Tuning a nanobody against a MaoC family dehydratase

The surface this nanobody covers on its target, a MaoC family dehydratase, spans a loop near the amino terminus, a strand bearing tyrosines, and stretches of helix with their neighbouring loops. All structures here are computed, and every effect on binding is estimated from those models rather than measured.

The target sequence is: MAQENLPELVYDNLVIGEELGSYEYLLTQEMIDEYRKSVDDPKGLFPTIAVKHDATALGLAYEDNTGGVNAGNEMEFHNPPIAGKIIKVTGRVHDKYTRRDKPYLVIEATATDEDGRLIEKMRTYQMKKPDEVGKKWHPQG

The starting nanobody is: QLQLVESGGGLVQAGGSMRLSCAASRNVEYRWMGWHRQAPGKQRELVAKIHYLMKEYADSVKGRFTISRDNTKNTVYLQMNSLKVEDTAVYYCAAETPNGRYRYWGQGTQVTVSS

Computed backbone of the complex, before any changes:
């Protein structure tokens, strides 16, 4: 049976507000502990969880072979994560714009738990290279 | 196209150990990577999968098998210990989107456990 492939990301075809999809996972205490360690917050002063929600969300909808560089991140912390809860992450194209002749893409991922509590929102700003939009995959990532 | 290439299979005696590797041709950091297996006459079943810190195992392999990954090499591993004859199967590497909508398979590698 033929394999249906994830569509290739073409920057010009992206629409602001486009839904990228959603996924779920069980939040464990180990995940919370590892995140706190990775950001040097062992006492849990930052009420968030250790997942790359934004980049994962883009990968729900597209095979991204366009390359680019991280140009910034924004995080909104809302409710503290609770181990043992299912987290649902929903992604969307938050913005796209041109700045100094460079295309930018902003992805927003929203994490809620199974009780309907908003945990966090994460936005990642990516500067896309104009001459590499739609280029083939870079294996070394 | 994403390509997955398994290696490390073969013949092993019951009680023994074996490590399978799966090399991906593209960045798979944001995918569920996993191992499935299919014994003759049976349906393919999930053995283990991993995404970041999230790991899941079939009940039949918990405590004996360990999944891990090295994102710098785009490679996922399955360490199989305390092997049983019942573990005999073709093992397939899989990559899937976190929502399960798209799934890619390797060619499979045979694992045979002799008594």

Residues are numbered sequentially along each chain, with no antibody numbering scheme. Every step mutates the template, meaning the best nanobody so far.

Does the variant with tyrosine in place of Arg31 and alanine in place of Pro98 show enhanced predicted affinity over the starting template? Yes, enhanced, and both mutations are kept. Binder position 31 trades a salt bridge to target Glu63 for a hydrogen bond. The alanine still touches target Tyr23 but leaves Thr56 and Leu60, while binder His51 gains a hydrogen bond to Thr56. Removing proline may make room for the histidine, though neither mutation is tested alone.

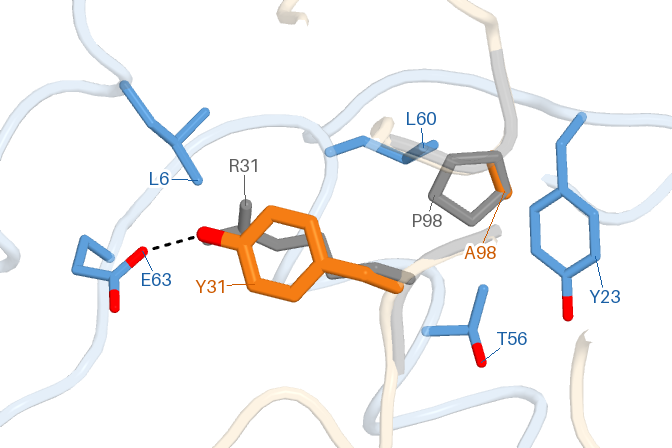
Tyrosine in place of Arg31 and alanine in place of Pro98, with old side chains gray, new ones orange, and target residues including Tyr23, Thr56 and Glu63 blue. Each close-up shows one of several predicted models, with close polar atoms joined by dashes; only those that persist from model to model count as bonds in the text.

In which direction do phenylalanine in place of Tyr52 and lysine in place of Tyr102 push predicted binding? Sharply downward. In the template, Tyr52 rests against target Val51 and Lys52, and Tyr102 lies along target Glu4 to Pro7. The variant cannot be placed reliably, so the lost hydroxyl and the lost ring are both suspects.

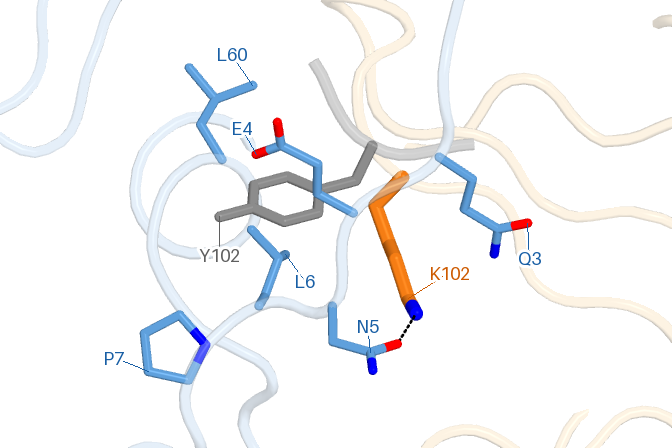
Lysine in place of Tyr102, beside target Gln3 to Pro7.

Would you expect asparagine in place of Tyr30 to loosen the binder's hold? No, it tightens the modelled hold and joins the template. The tyrosine touches target Lys52 and Ala55. Asparagine gives up the lysine but adds a hydrogen bond to the backbone of Ala55, which plausibly repays the loss in this setting.

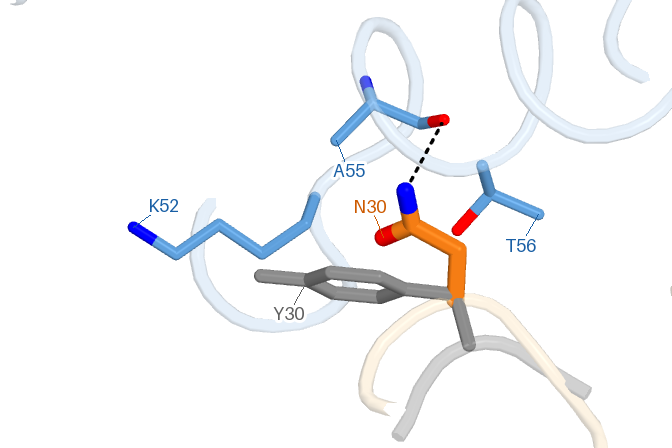
Asparagine in place of Tyr30, near target Lys52, Ala55 and Thr56.

Do leucine in place of Tyr52 and asparagine in place of Tyr102 strengthen binding? No, predicted binding gets weaker. Leucine keeps target Lys52 but loses Val51. Asparagine keeps target Leu6, loses Asn5 and hydrogen-bonds to the backbone of Glu4. Elsewhere, binder Tyr104 gains a hydrogen bond to target Glu63, and binder Thr97 leaves target Leu6. This step alone cannot assign the blame.

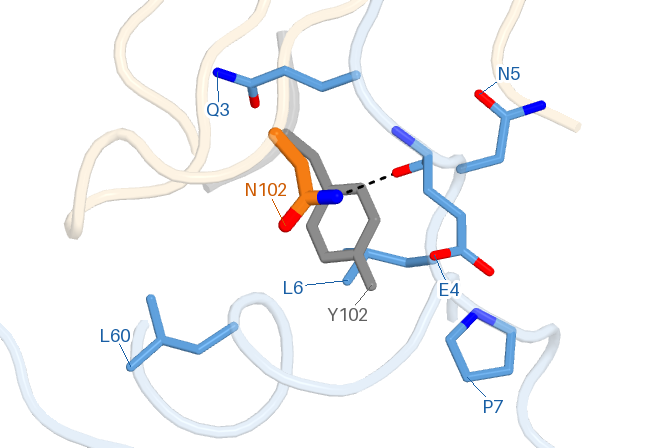
Asparagine in place of Tyr102, near target Glu4, Asn5 and Leu6.

Does the variant with leucine in place of Tyr52 and aspartate in place of Asn99 show enhanced affinity over the template? No, its computed affinity is diminished. Aspartate touches target Leu60 as asparagine does, but leucine again loses target Val51, and binder Thr97 again leaves target Leu6. The repetition suggests that leucine is a poor substitute for the longer aromatic side chain.

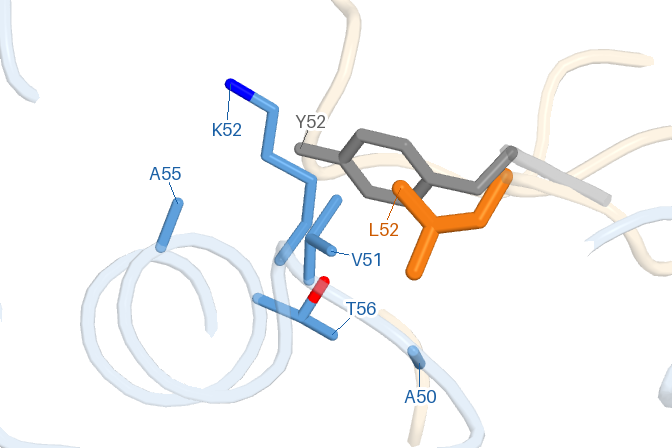
Leucine in place of Tyr52, near target Val51 and Lys52.

In which direction do methionine in place of Arg26 and asparagine in place of His51 push binding? Far downward in the prediction, which yields no trustworthy complex. The template's Arg26 forms salt bridges with target Glu8 and Glu63, and its His51 hydrogen-bonds to target Thr56. Uncharged methionine cannot pair with those acids, a likely cost, although the asparagine may contribute.

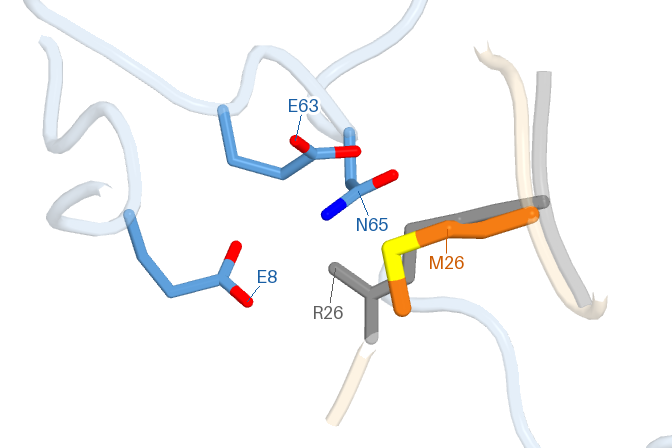
Methionine in place of Arg26, overlaid on the template's pose, near target Glu8, Glu63 and Asn65.

Would you expect alanine in place of Met54 to loosen the hold? Yes, the predicted hold loosens. Methionine reaches target Tyr25 and Met31, whereas alanine reaches only Met31. Uncovering the tyrosine ring probably sacrifices useful hydrophobic contact.

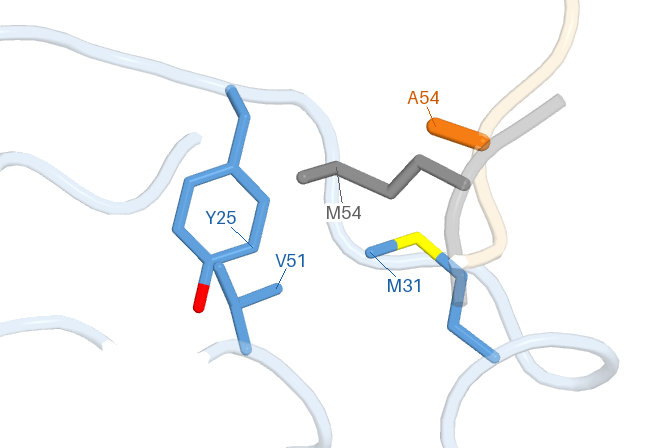
Alanine in place of Met54, near target Tyr25 and Met31.

Do asparagine in place of Tyr52 and tyrosine in place of Ala98 strengthen binding? No, computed binding gets much weaker, and no dependable arrangement emerges. One mutation removes the ring that meets target Val51 and Lys52. The other puts a bulky ring where a methyl group sits against target Tyr23. Either could disrupt the fit.

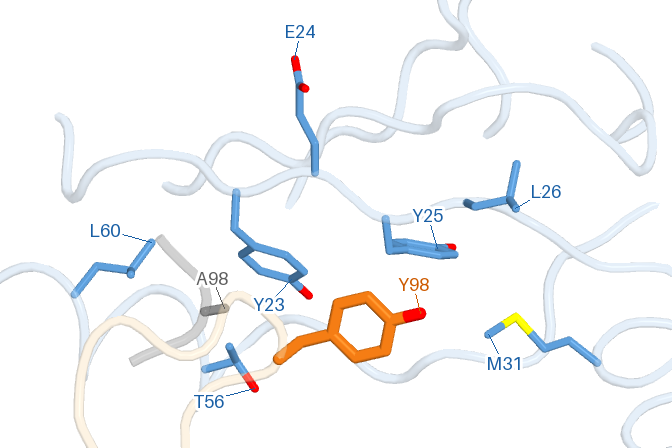
Tyrosine in place of Ala98, near target Tyr23, Thr56 and Leu60.

Does the variant with only phenylalanine in place of Ala98 show enhanced affinity? No, predicted affinity is greatly diminished. Alanine fits against target Tyr23, but with phenylalanine the binder's placement becomes uncertain. Here a single mutation is responsible, probably because the space is too tight for a ring.

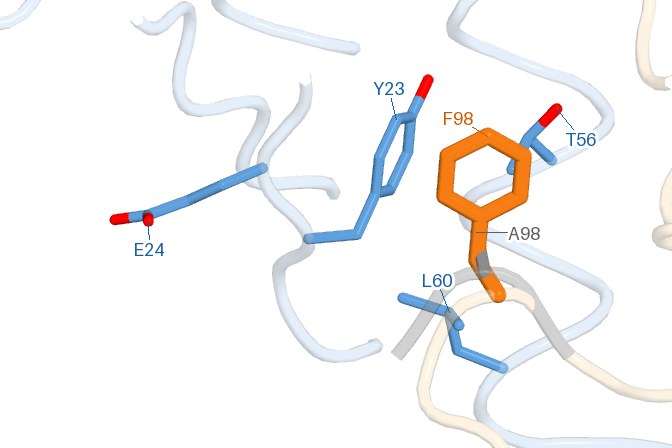
Phenylalanine in place of Ala98, near target Tyr23, Thr56 and Leu60.

In which direction do serine in place of Val28, tryptophan in place of His51 and alanine in place of Met54 push predicted binding? Upward, and all three enter the template. Binder position 28 has no consistent contact before or after. Tryptophan gives up histidine's hydrogen bond to target Thr56 and spreads across Tyr23, Tyr25 and Val51, while alanine leaves Tyr25 and only grazes Met31. Binder Glu29 and Asn30 gain contact with target Lys52 and Thr56, respectively, and binder Tyr52 hydrogen-bonds to that lysine's backbone. Since the alanine alone is unfavorable, tryptophan may compensate by covering target Tyr25, but its contribution is not isolated.

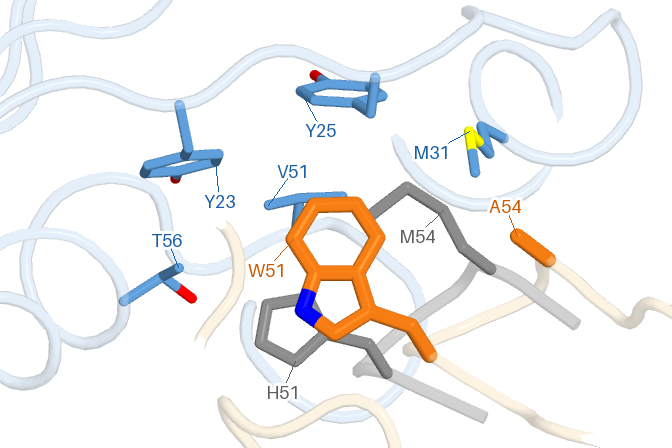
Tryptophan in place of His51 and alanine in place of Met54, near target Tyr23, Tyr25, Met31 and Val51.

Would you expect lysine in place of Tyr52, valine in place of Thr97 and valine in place of Tyr102 to loosen the hold? Yes, the modelled hold loosens greatly, leaving no credible complex. The template's Tyr52 touches target Ala50 to Lys52 and hydrogen-bonds to Thr56 and the Lys52 backbone. Its Tyr102 lines target Glu4 to Leu6, while its Thr97 only brushes the surface. Losing both rings is a plausible cause, as is putting a positive charge beside the target's lysine.

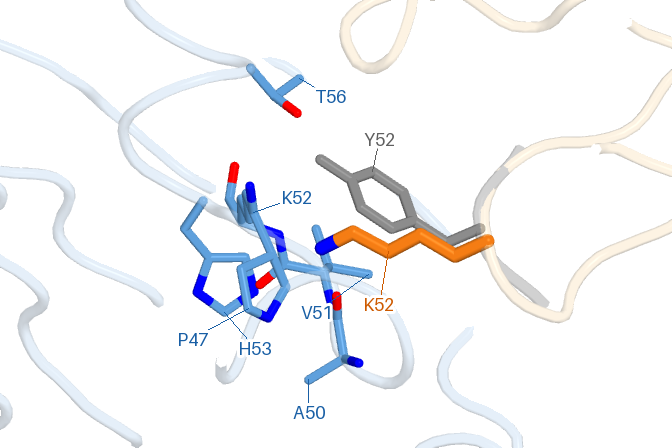
Lysine in place of Tyr52, overlaid on the template's pose, near target Val51, Lys52 and Thr56.

Do leucine in place of Trp51, histidine in place of Leu53 and valine in place of Tyr104 strengthen binding? No, predicted binding gets far weaker. Binder position 51 loses target Tyr23, Tyr25 and Val51, and position 53 keeps target Glu34 but loses Glu30 and Met31. Valine forfeits target Asn5 and a hydrogen bond to the Leu6 backbone. Binder Glu29 also stops resting against target Lys52, and a new contact between binder Asn99 and target Tyr23 apparently cannot offset so much.

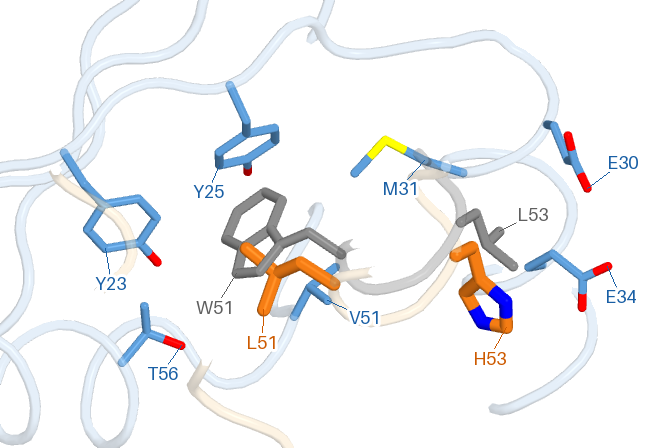
Leucine in place of Trp51 and histidine in place of Leu53, near target Tyr23, Tyr25, Met31 and Glu34.

Does the variant with arginine in place of Glu29 and tyrosine in place of Thr97 show enhanced affinity? No, computed affinity is much diminished, and its position on the target is unresolved. Arginine replaces a salt bridge to target Lys52 with likely repulsion. Tyrosine may also crowd target Leu6, Gly59 and Leu60, which threonine merely skims.

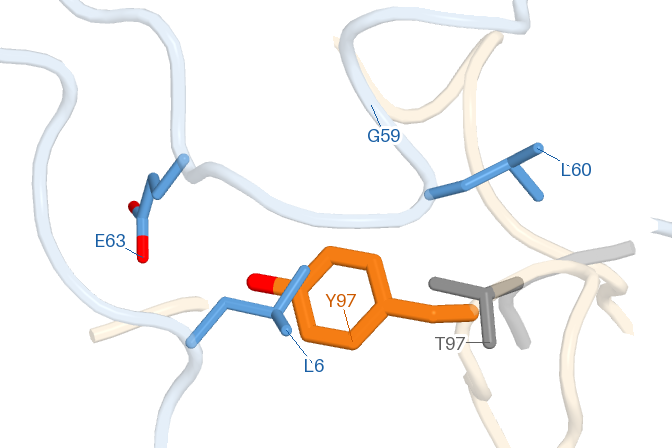
Tyrosine in place of Thr97, near target Leu6, Gly59 and Leu60.

In which direction do tyrosine in place of Asn30 and asparagine in place of Tyr102 push predicted binding? Upward, and both are kept. Tyrosine retains target Ala55 and Thr56 but loses the backbone hydrogen bond. Asparagine keeps target Leu6 and exchanges contact with Asn5 for a hydrogen bond to the Glu4 backbone, while binder Tyr104 gains one to target Glu63. Both bonds also accompany this asparagine in the fourth step, hinting that leucine causes the setback there. The contacts do not explain why tyrosine at binder position 30, earlier the poorer choice, is now acceptable.

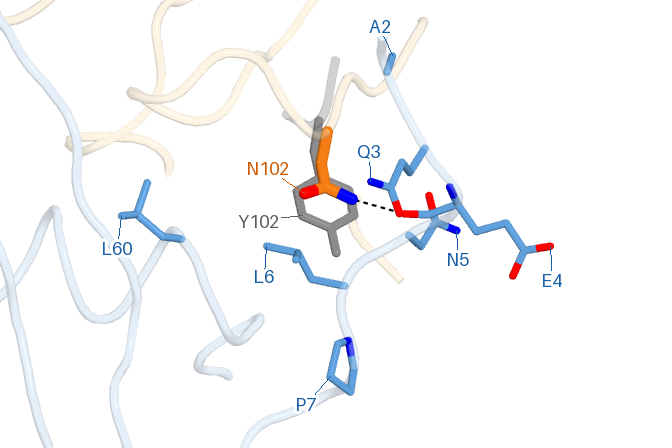
Asparagine in place of Tyr102, beside target Ala2 to Pro7.

Would you expect isoleucine in place of Leu53 and methionine in place of Asn99 to loosen the hold? Yes, the predicted hold loosens severely. The template's Leu53 lies against target Glu30, Met31 and Glu34, and its Asn99 against target Tyr23 and Leu60. Isoleucine branches closer to the backbone and methionine is longer, so either might fit poorly, but there is no reliable complex to show which.

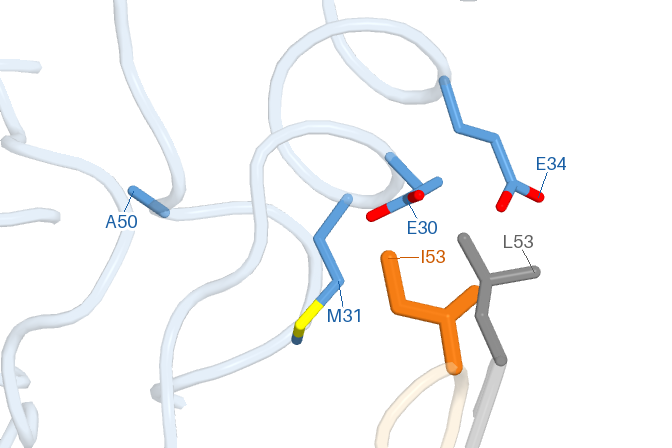
Isoleucine in place of Leu53, near target Glu30, Met31 and Glu34.

The best design overall comes from the fourteenth step and is predicted to bind far better than the start. It carries Ser28, Tyr31, Trp51, Ala54, Ala98 and Asn102, with the original Tyr30 restored.

Its sequence is: QLQLVESGGGLVQAGGSMRLSCAASRNSEYYWMGWHRQAPGKQRELVAKIWYLAKEYADSVKGRFTISRDNTKNTVYLQMNSLKVEDTAVYYCAAETANGRNRYWGQGTQVTVSS

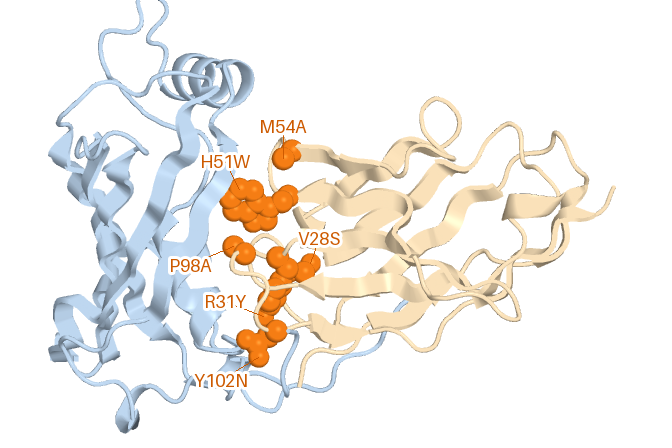
The final complex, with the target pale blue, the binder pale orange, and side chains that differ from the start as orange spheres.

For this target, the predictions favor a broad aromatic side chain at binder position 51, covering target Tyr23, Tyr25 and Val51. Alanine at binder position 54 seems affordable when that ring covers Tyr25. They also favor binder Tyr52 against target Val51, Lys52 and Thr56, binder Leu53 against the helix around target Met31, and small binder Ala98 beside target Tyr23.

Around this core, the favored design pairs binder Arg26 with target Glu63 and binder Glu29 with target Lys52, while binder Asn102 and Tyr104 hydrogen-bond to the backbone of the target's amino-terminal loop. Binder position 30 accepts asparagine or tyrosine, depending on context.

The clearest thing to avoid is a ring at binder position 98. Replacing the binder's Tyr52, Leu53, Thr97 or Asn99, shrinking its Trp51 or Tyr104, and breaking the salt bridges of its Arg26 or Glu29 all accompany weaker predicted binding, although each is tested only alongside other mutations.